The target is a glyoxalase-like domain-containing protein from Propionibacteriales.

Target sequence: MVKIAAVCLHGEDWRRGARFWAEALGYAPHPEAEDVLVPPDGDGPFLAVYGDATHLDLSTSGPEEQQAEIARLESIGAERVPDWPYPKGADFVVMRDPVGNLFCVLDHD

Starting antibody Fv, with heavy (HC) and light (LC) chains each numbered sequentially: VH: QVQLKESGPGLVAPSQSLSITCTVSGFSLTFFRLNWVRQPPGKGLEWLGMIGRYGQVSYNSALKSRLSISKDNSKSQVFLKMNSLHTDDTARYYCARLAYGGLDYWGQGTTLTVSS VL: DIQMTQSPASLSASVGETVTITCRASGNINDYLAWYQQKQGKSPQLLVYYASNLADGVPSRFSGSGSGTQYSLKINSLQPEDFGSYYCQHHFRLPYTFGGGTKLEIK

The two are predicted to dock like this:
Amino acid sequence: MVKIAAVCLHGEDWRRGARFWAEALGYAPHPEAEDVLVPPDGDGPFLAVYGDATHLDLSTSGPEEQQAEIARLESIGAERVPDWPYPKGADFVVMRDPVGNLFCVLDHD
Amino acid sequence: QVQLKESGPGLVAPSQSLSITCTVSGFSLTFFRLNWVRQPPGKGLEWLGMIGRYGQVSYNSALKSRLSISKDNSKSQVFLKMNSLHTDDTARYYCARLAYGGLDYWGQGTTLTVSS
Amino acid sequence: DIQMTQSPASLSASVGETVTITCRASGNINDYLAWYQQKQGKSPQLLVYYASNLADGVPSRFSGSGSGTQYSLKINSLQPEDFGSYYCQHHFRLPYTFGGGTKLEIK
């Protein structure tokens, strides 16, 4: 079963965005990656504030679960985004929910 | 073109700390996990650790008390720190990108010599 | 932690021969296994991913096989550029570990 690993936000001025969301949510920058905000108790998903497009990242335990979950999500109305410009070697799959919201299915946590 | 390049101090005294920077281009650290691997002279490859998309780190179990990995996604840089260096830490240090099914791009490596 | 036992540690062979290198994992790794080639003085290069898929640009004389805990790399009709060191590595669960390596030398 997939889990929300992160909510990913688009932002050119990511440092300003990080300050806003850290204050708004009571989150703190991850000490190893400052553009990722983490909840104080580890509850809930990460908030990533540097990136190209707003989307959800869904985690799995590896490529076998990833493929099984993609098939299951398709059976309930998700679609792979056709011709999405994957970088070579990508281990994630870009999809849309039935109403067009963008998300990624990862092959590891 | 995907490229990774390690930059480090070359020579360090025992008990000091190592800092190496991996600078990447041609891909985003928000899409790919980054691994550190070392190779002592004449020996095999040893996995040191990985930093994930969200800053999550994992380390070689034998070395974890001395290792620290961090990154700056916006600068396309990953950092390796190793404390309390021993002469046994003399090796070539590589960063490598974890892609679908393996480490598909490697840096040229940087040599660390730990000597008085 | 899953350990990888690679054999043989060294191997001498002539151009045109076929050789096989093996890796055994201490637990099931579900085909999450890669093979790397490292030529003298160079960085490792990915040869095979997910046990049996050739990386881009790798000649078809290389093939990977196996499942569970037992995996093999086969090199048919050895060429001069194939001599060097070979490593397996699993990516099933952290920490990721390498096999001890195989040095393939010209007989």

All structures and outcomes here are computed predictions, untested by experiment.

In trial 1, with HC D104G + LC Y32F, predicted binding affinity declines sharply from that of the starting design. Originally, HC D104 grazes target K88 and G89, while LC Y32, in CDR-L1, rests against target P63. The variant cannot be placed reliably on the target, so its contacts are unknown. Glycine may loosen the base of CDR-H3, but that effect cannot be separated from the loss of the tyrosine hydroxyl. The starting design remains the current lead.

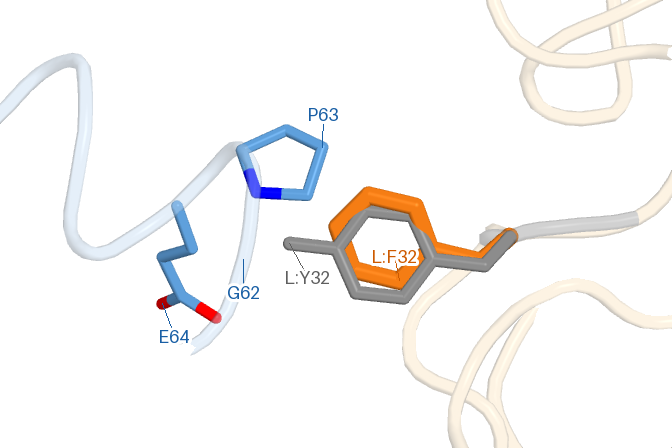
LC Y32F overlaid on the earlier pose near target G62, P63 and E64, with the old side chain gray, the new one orange and target residues blue. These views use one predicted model apiece and draw its polar contacts as dashes; the text follows the consensus of the predictions, so the two can differ.

Following HC F31K + LC Y32F in trial 2, modelled affinity decreases greatly relative to the current lead. HC F31, in CDR-H1, lies against target W84 and F92, and lysine puts a charge beside these aromatic rings. No dependable binding geometry emerges. Since LC Y32F is shared with the previous trial, the lysine cannot be blamed alone.

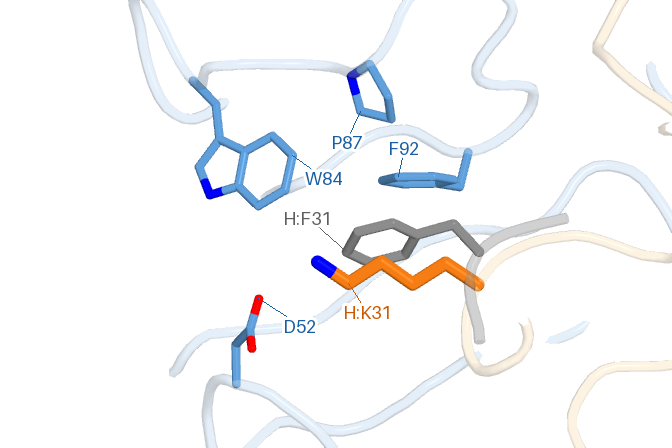
HC F31K overlaid on the earlier pose, with target D52, W84, P87 and F92.

Where HC F32Y + HC D104N is made, in trial 3, computed affinity falls steeply. The ring of HC F32, also in CDR-H1, sits against the target loop at P87, G89 and A90, which HC D104 skirts. Both mutations look conservative, adding a hydroxyl and removing a charge, yet together they leave the arrangement of the complex uncertain.

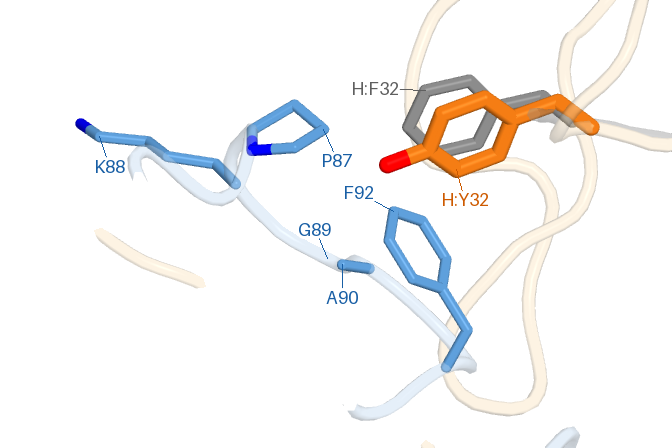
HC F32Y beside target P87, K88, G89, A90 and F92.

In trial 4, variant HC T30W + HC Y54M is predicted to be a severely compromised binder. HC T30 normally meets target Y50, while HC Y54, in CDR-H2, nestles among target A5, A6, V36 and F46 and hydrogen bonds to target D57. The variant has no trustworthy placement. Methionine supplies neither ring nor hydroxyl and tryptophan may be too bulky, so either could contribute.

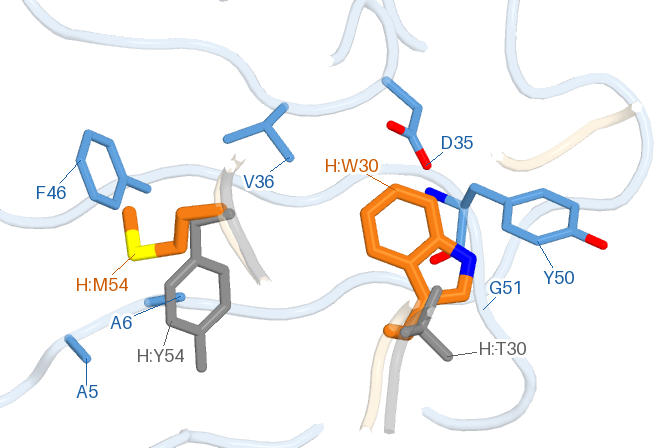
HC T30W + HC Y54M overlaid on the earlier pose, with target A5, A6, V36, F46 and Y50.

Carrying LC F92W in trial 5, the binder is expected to attach about as firmly as the current lead. Neither side chain at this CDR-L3 position makes lasting contact with the target, so the larger ring presumably has nothing to engage. The mutation is not kept.

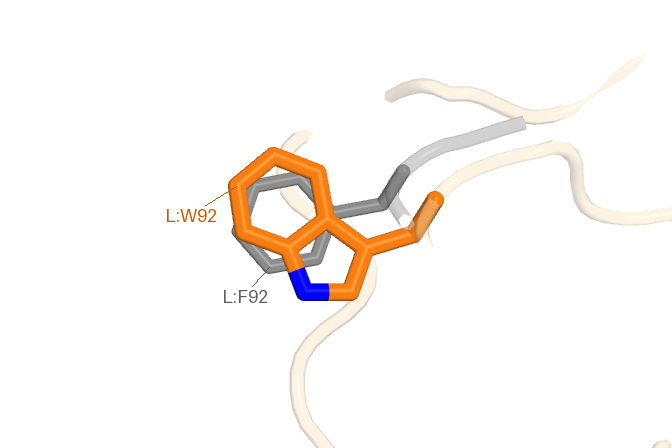
LC F92W, with no target residue near enough to be drawn.

For the HC G55Q variant of trial 6, predicted affinity declines drastically. The backbone of this CDR-H2 glycine hydrogen bonds to target H30, whereas with glutamine no clear binding mode is found. Glycine permits close approaches and backbone angles that other residues resist, so a side chain here may crowd the target or distort the turn carrying HC Y54.

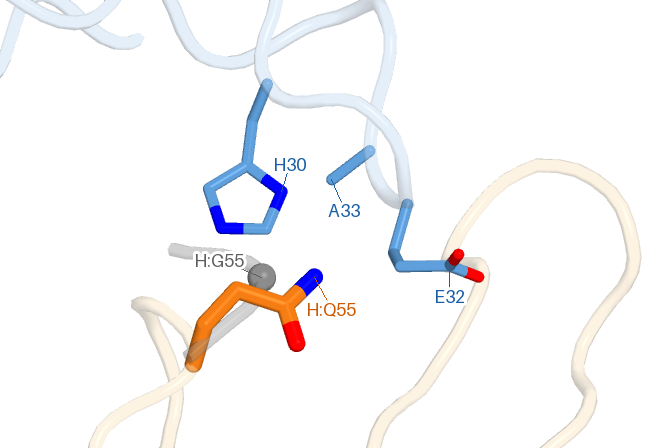
HC G55Q beside target H30, E32 and A33.

Following LC Y32R in trial 7, modelled affinity for the target increases. Arginine preserves the contact that tyrosine makes with target P63 and adds a salt bridge to the adjacent E64. Its aliphatic stem appears to stand in for the ring while its charged tip reaches the carboxylate on this helix. The variant becomes the current lead.

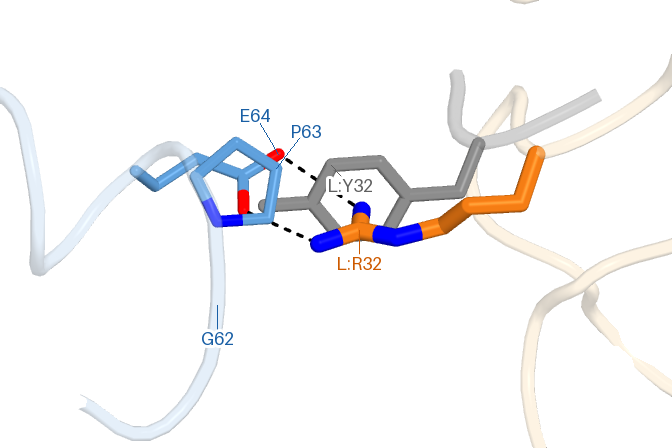
LC Y32R beside target G62, P63 and E64.

Where HC F31Y + HC F32Y is made, in trial 8, computed affinity slips. HC Y31 stays against target F92 and gains a hydrogen bond to target D52. HC Y32 keeps target P87 and A90 but exchanges G89 for F92, and HC Y100 newly leans on target G89 and A90. These contacts do not readily explain the decline, although stripping water from the added hydroxyls may cost more than it returns.

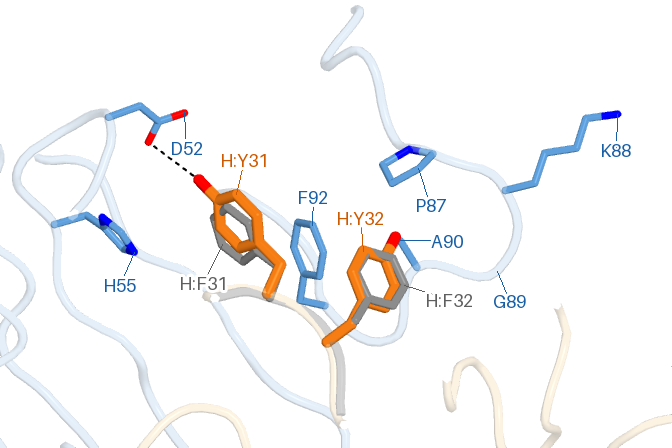
HC F31Y + HC F32Y with target D52, P87, G89, A90 and F92.

In trial 9, variant HC Y54R + HC Y105H behaves in the prediction as a much weaker binder. HC R54 still meets target A6 and F46 but loses A5 and D57, forming no salt bridge with that aspartate. HC H105, in CDR-H3, gives up a glancing contact with target K88. An unpaired charge in a largely nonpolar site is the likelier cause, though the mutations are not separated.

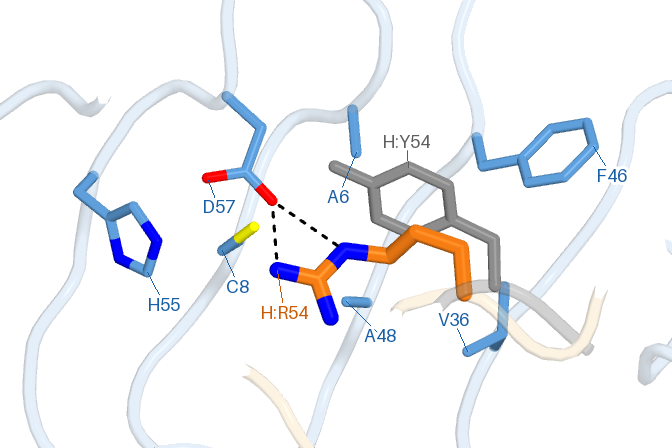
HC Y54R among target A6, V36, F46 and D57.

Carrying HC F31Q + HC Y105Q + LC N30K in trial 10, the binder is predicted to attach more firmly. HC Q31 lies against target F92 just as phenylalanine does, showing that this contact needs no aromatic ring. HC Q105 loses the marginal approach to target K88, and LC position 30 has no persistent contact before or after. The contacts leave the gain unexplained, and all three mutations pass together into the current lead.

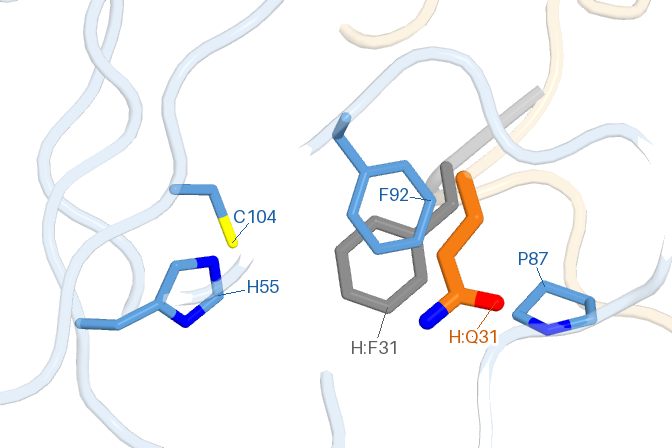
HC F31Q near target H55, P87, F92 and C104.

For the HC Q31H + HC F32M variant of trial 11, modelled affinity declines. Histidine maintains the contact with target F92, but methionine retains only target A90, losing P87 and G89. A salt bridge appears between HC R33 and target D107 without making up the difference. A flat ring plausibly covers this proline and glycine surface better than a flexible chain.

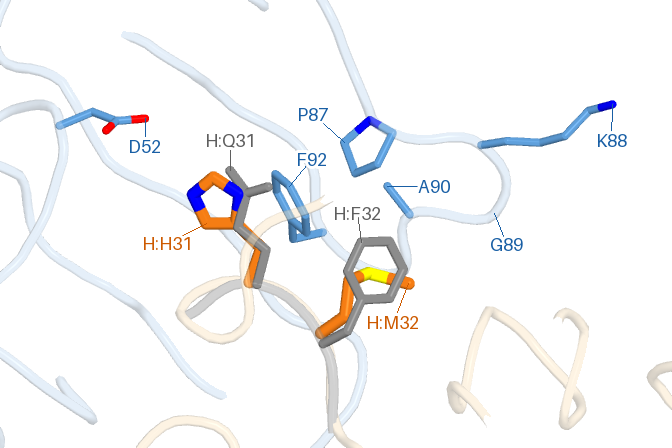
HC Q31H + HC F32M with target P87, G89, A90 and F92.

Following HC F32L + HC Y54S + HC Y100L in trial 12, predicted affinity drops far below that of the current lead. The mutations remove the rings facing the target P87 loop, the site around target F46, and target D91, respectively. The resulting complex is too uncertain to interpret, but smaller side chains would probably leave much of this surface uncovered.

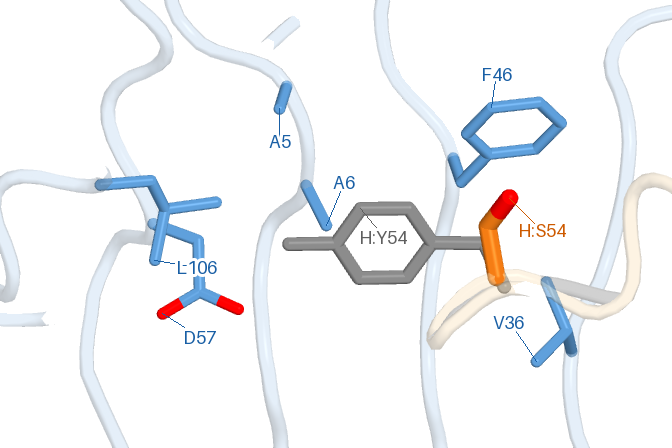
HC Y54S overlaid on the earlier pose, with target A5, A6, F46 and D57.

Where HC Y54F alone is made, in trial 13, expected affinity slips. The ring remains against target A5, A6, F46 and D57 and also reaches L106, but the hydrogen bond to D57 disappears. Elsewhere, HC R53 loses its hydrogen bond to target H108, while HC R33 gains a salt bridge with target D107. This trial isolates the hydroxyl, which seems to satisfy the aspartate and may help position the loop.

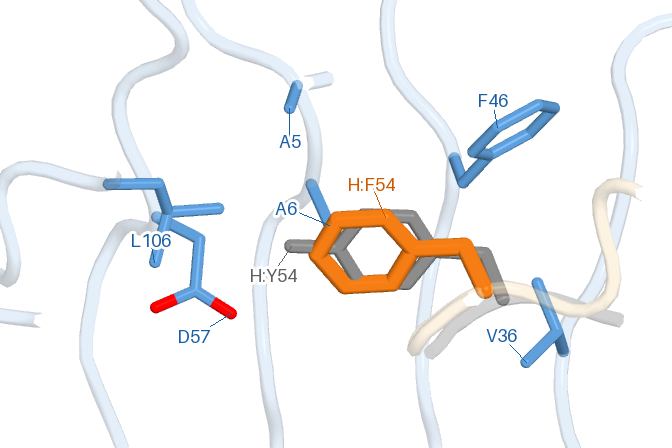
HC Y54F among target A5, A6, F46, D57 and L106.

In trial 14, variant HC R53E + LC R32L is modelled as a heavily compromised binder. In the current lead, HC R53 of CDR-H2 pairs with target D91, lies along target L106 and hydrogen bonds to target H108, while LC R32 pairs with target E64. No reliable complex is obtained for the variant. Glutamate would likely repel target D91, and leucine cannot form a salt bridge.

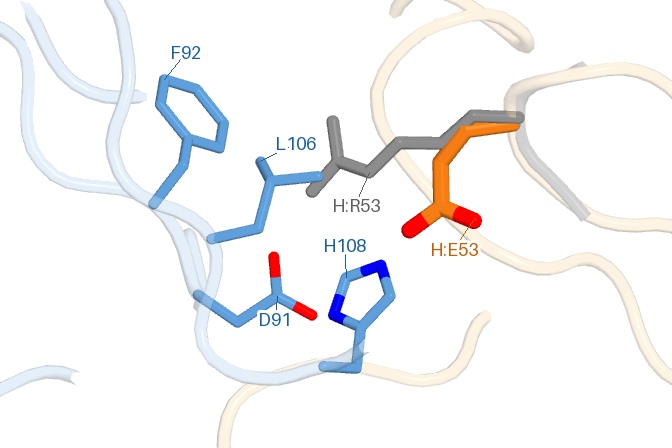
HC R53E overlaid on the earlier pose, with target D91, F92, L106 and H108.

Carrying HC Y100R + LC F92Y in trial 15, the binder is expected to hold the target more firmly. HC R100, in CDR-H3, preserves the backbone hydrogen bond with target G89 and the contact with target D91, and adds a hydrogen bond to the backbone of target A90. LC position 92 still has no stable partner, but LC Y50 gains a hydrogen bond to target D107. Arginine plausibly suits this acidic neighborhood, although its contribution is not isolated. Both mutations enter the current lead.

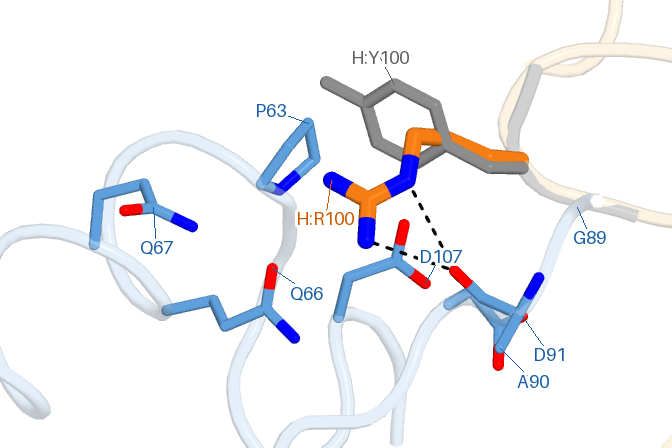
HC Y100R near target G89, A90, D91 and D107.

For the HC Q105Y variant of trial 16, computed affinity holds about steady. Restoring the original tyrosine brings back only a faint contact with target K88, and the current lead keeps glutamine. This suggests that the gain in trial 10 owes more to HC F31Q, LC N30K or both, although the background has since changed.

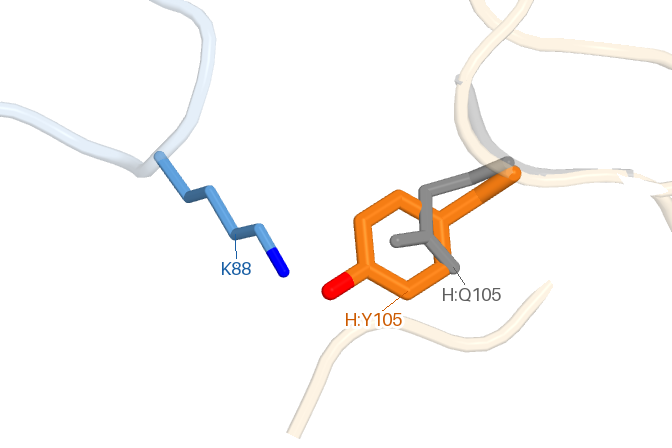
HC Q105Y beside target K88.

Following HC I51Y + HC R53I in trial 17, predicted affinity decreases steeply. HC Y51 stays against target E32 and adds a hydrogen bond to its backbone. HC I53, however, loses the salt bridge to target D91 and the hydrogen bond to H108, merely brushing L106 and H108. The contacts of HC T30, K71 and S74 with target Y50, A33 and W14, respectively, are also reduced or lost. Together with trial 14, this points to the arginine as an anchor, though the bulkier tyrosine may also displace the binder.

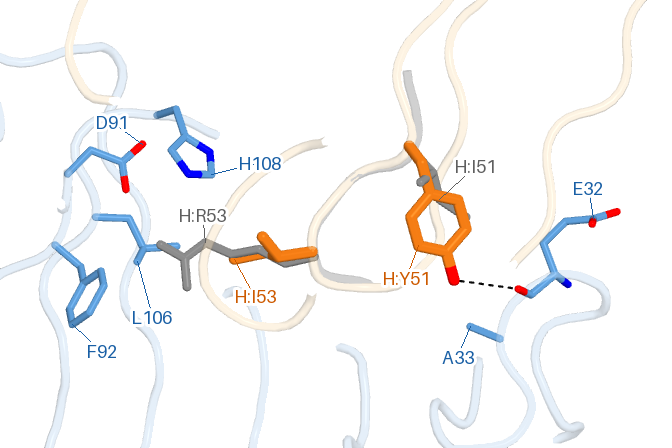
HC I51Y + HC R53I with target E32, A33, D91, L106 and H108.

The best design overall is that of trial 15, which is predicted to bind far better than the start. It carries HC F31Q + HC Y100R + HC Y105Q + LC N30K + LC Y32R + LC F92Y, and its interface is modelled with confidence.

Final sequence: VH: QVQLKESGPGLVAPSQSLSITCTVSGFSLTQFRLNWVRQPPGKGLEWLGMIGRYGQVSYNSALKSRLSISKDNSKSQVFLKMNSLHTDDTARYYCARLARGGLDQWGQGTTLTVSS VL: DIQMTQSPASLSASVGETVTITCRASGNIKDRLAWYQQKQGKSPQLLVYYASNLADGVPSRFSGSGSGTQYSLKINSLQPEDFGSYYCQHHYRLPYTFGGGTKLEIK

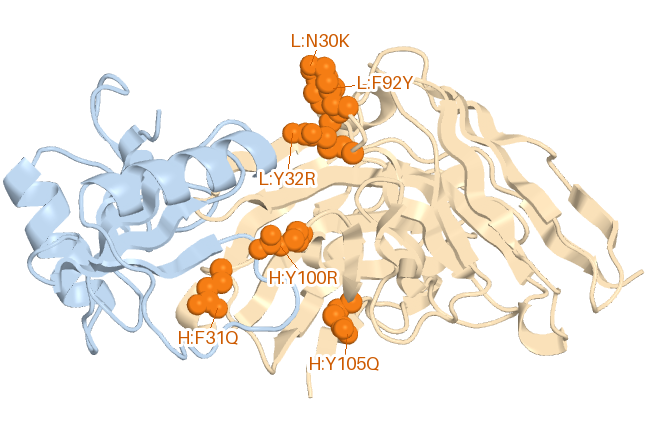
The final complex, with the target pale blue, the binder pale orange and side chains that differ from the start as orange spheres.

The predictions favor a binder that combines fitted aromatic rings with arginines facing the target's acidic residues. Single mutations give the clearest evidence: tyrosine at HC 54, with its ring against target A5, A6 and F46 and its hydroxyl on D57; glycine at HC 55, beside target H30; and arginine at LC 32, spanning target P63 and E64. Combined mutations suggest phenylalanine at HC 32 for the target loop from P87 to A90, and arginines at HC 53 and 100, which join HC R33 around target D91. Glutamine is accommodated at HC 31, while HC 105 and LC 92 appear tolerant of the residues tried.

The modelled interface also includes HC framework residues 70 to 74, against target W14, R15, E32, D35 and Y50, and a salt bridge from LC D56 to target K88, none of which is probed by mutation. The predictions disfavor stripping the ring or hydroxyl from HC Y54, enlarging HC G55, and combinations that replace HC F32, R53 or D104. They favor new polar contacts made with the existing packing intact, since an added hydrogen bond or salt bridge repeatedly fails to offset the loss of established ones.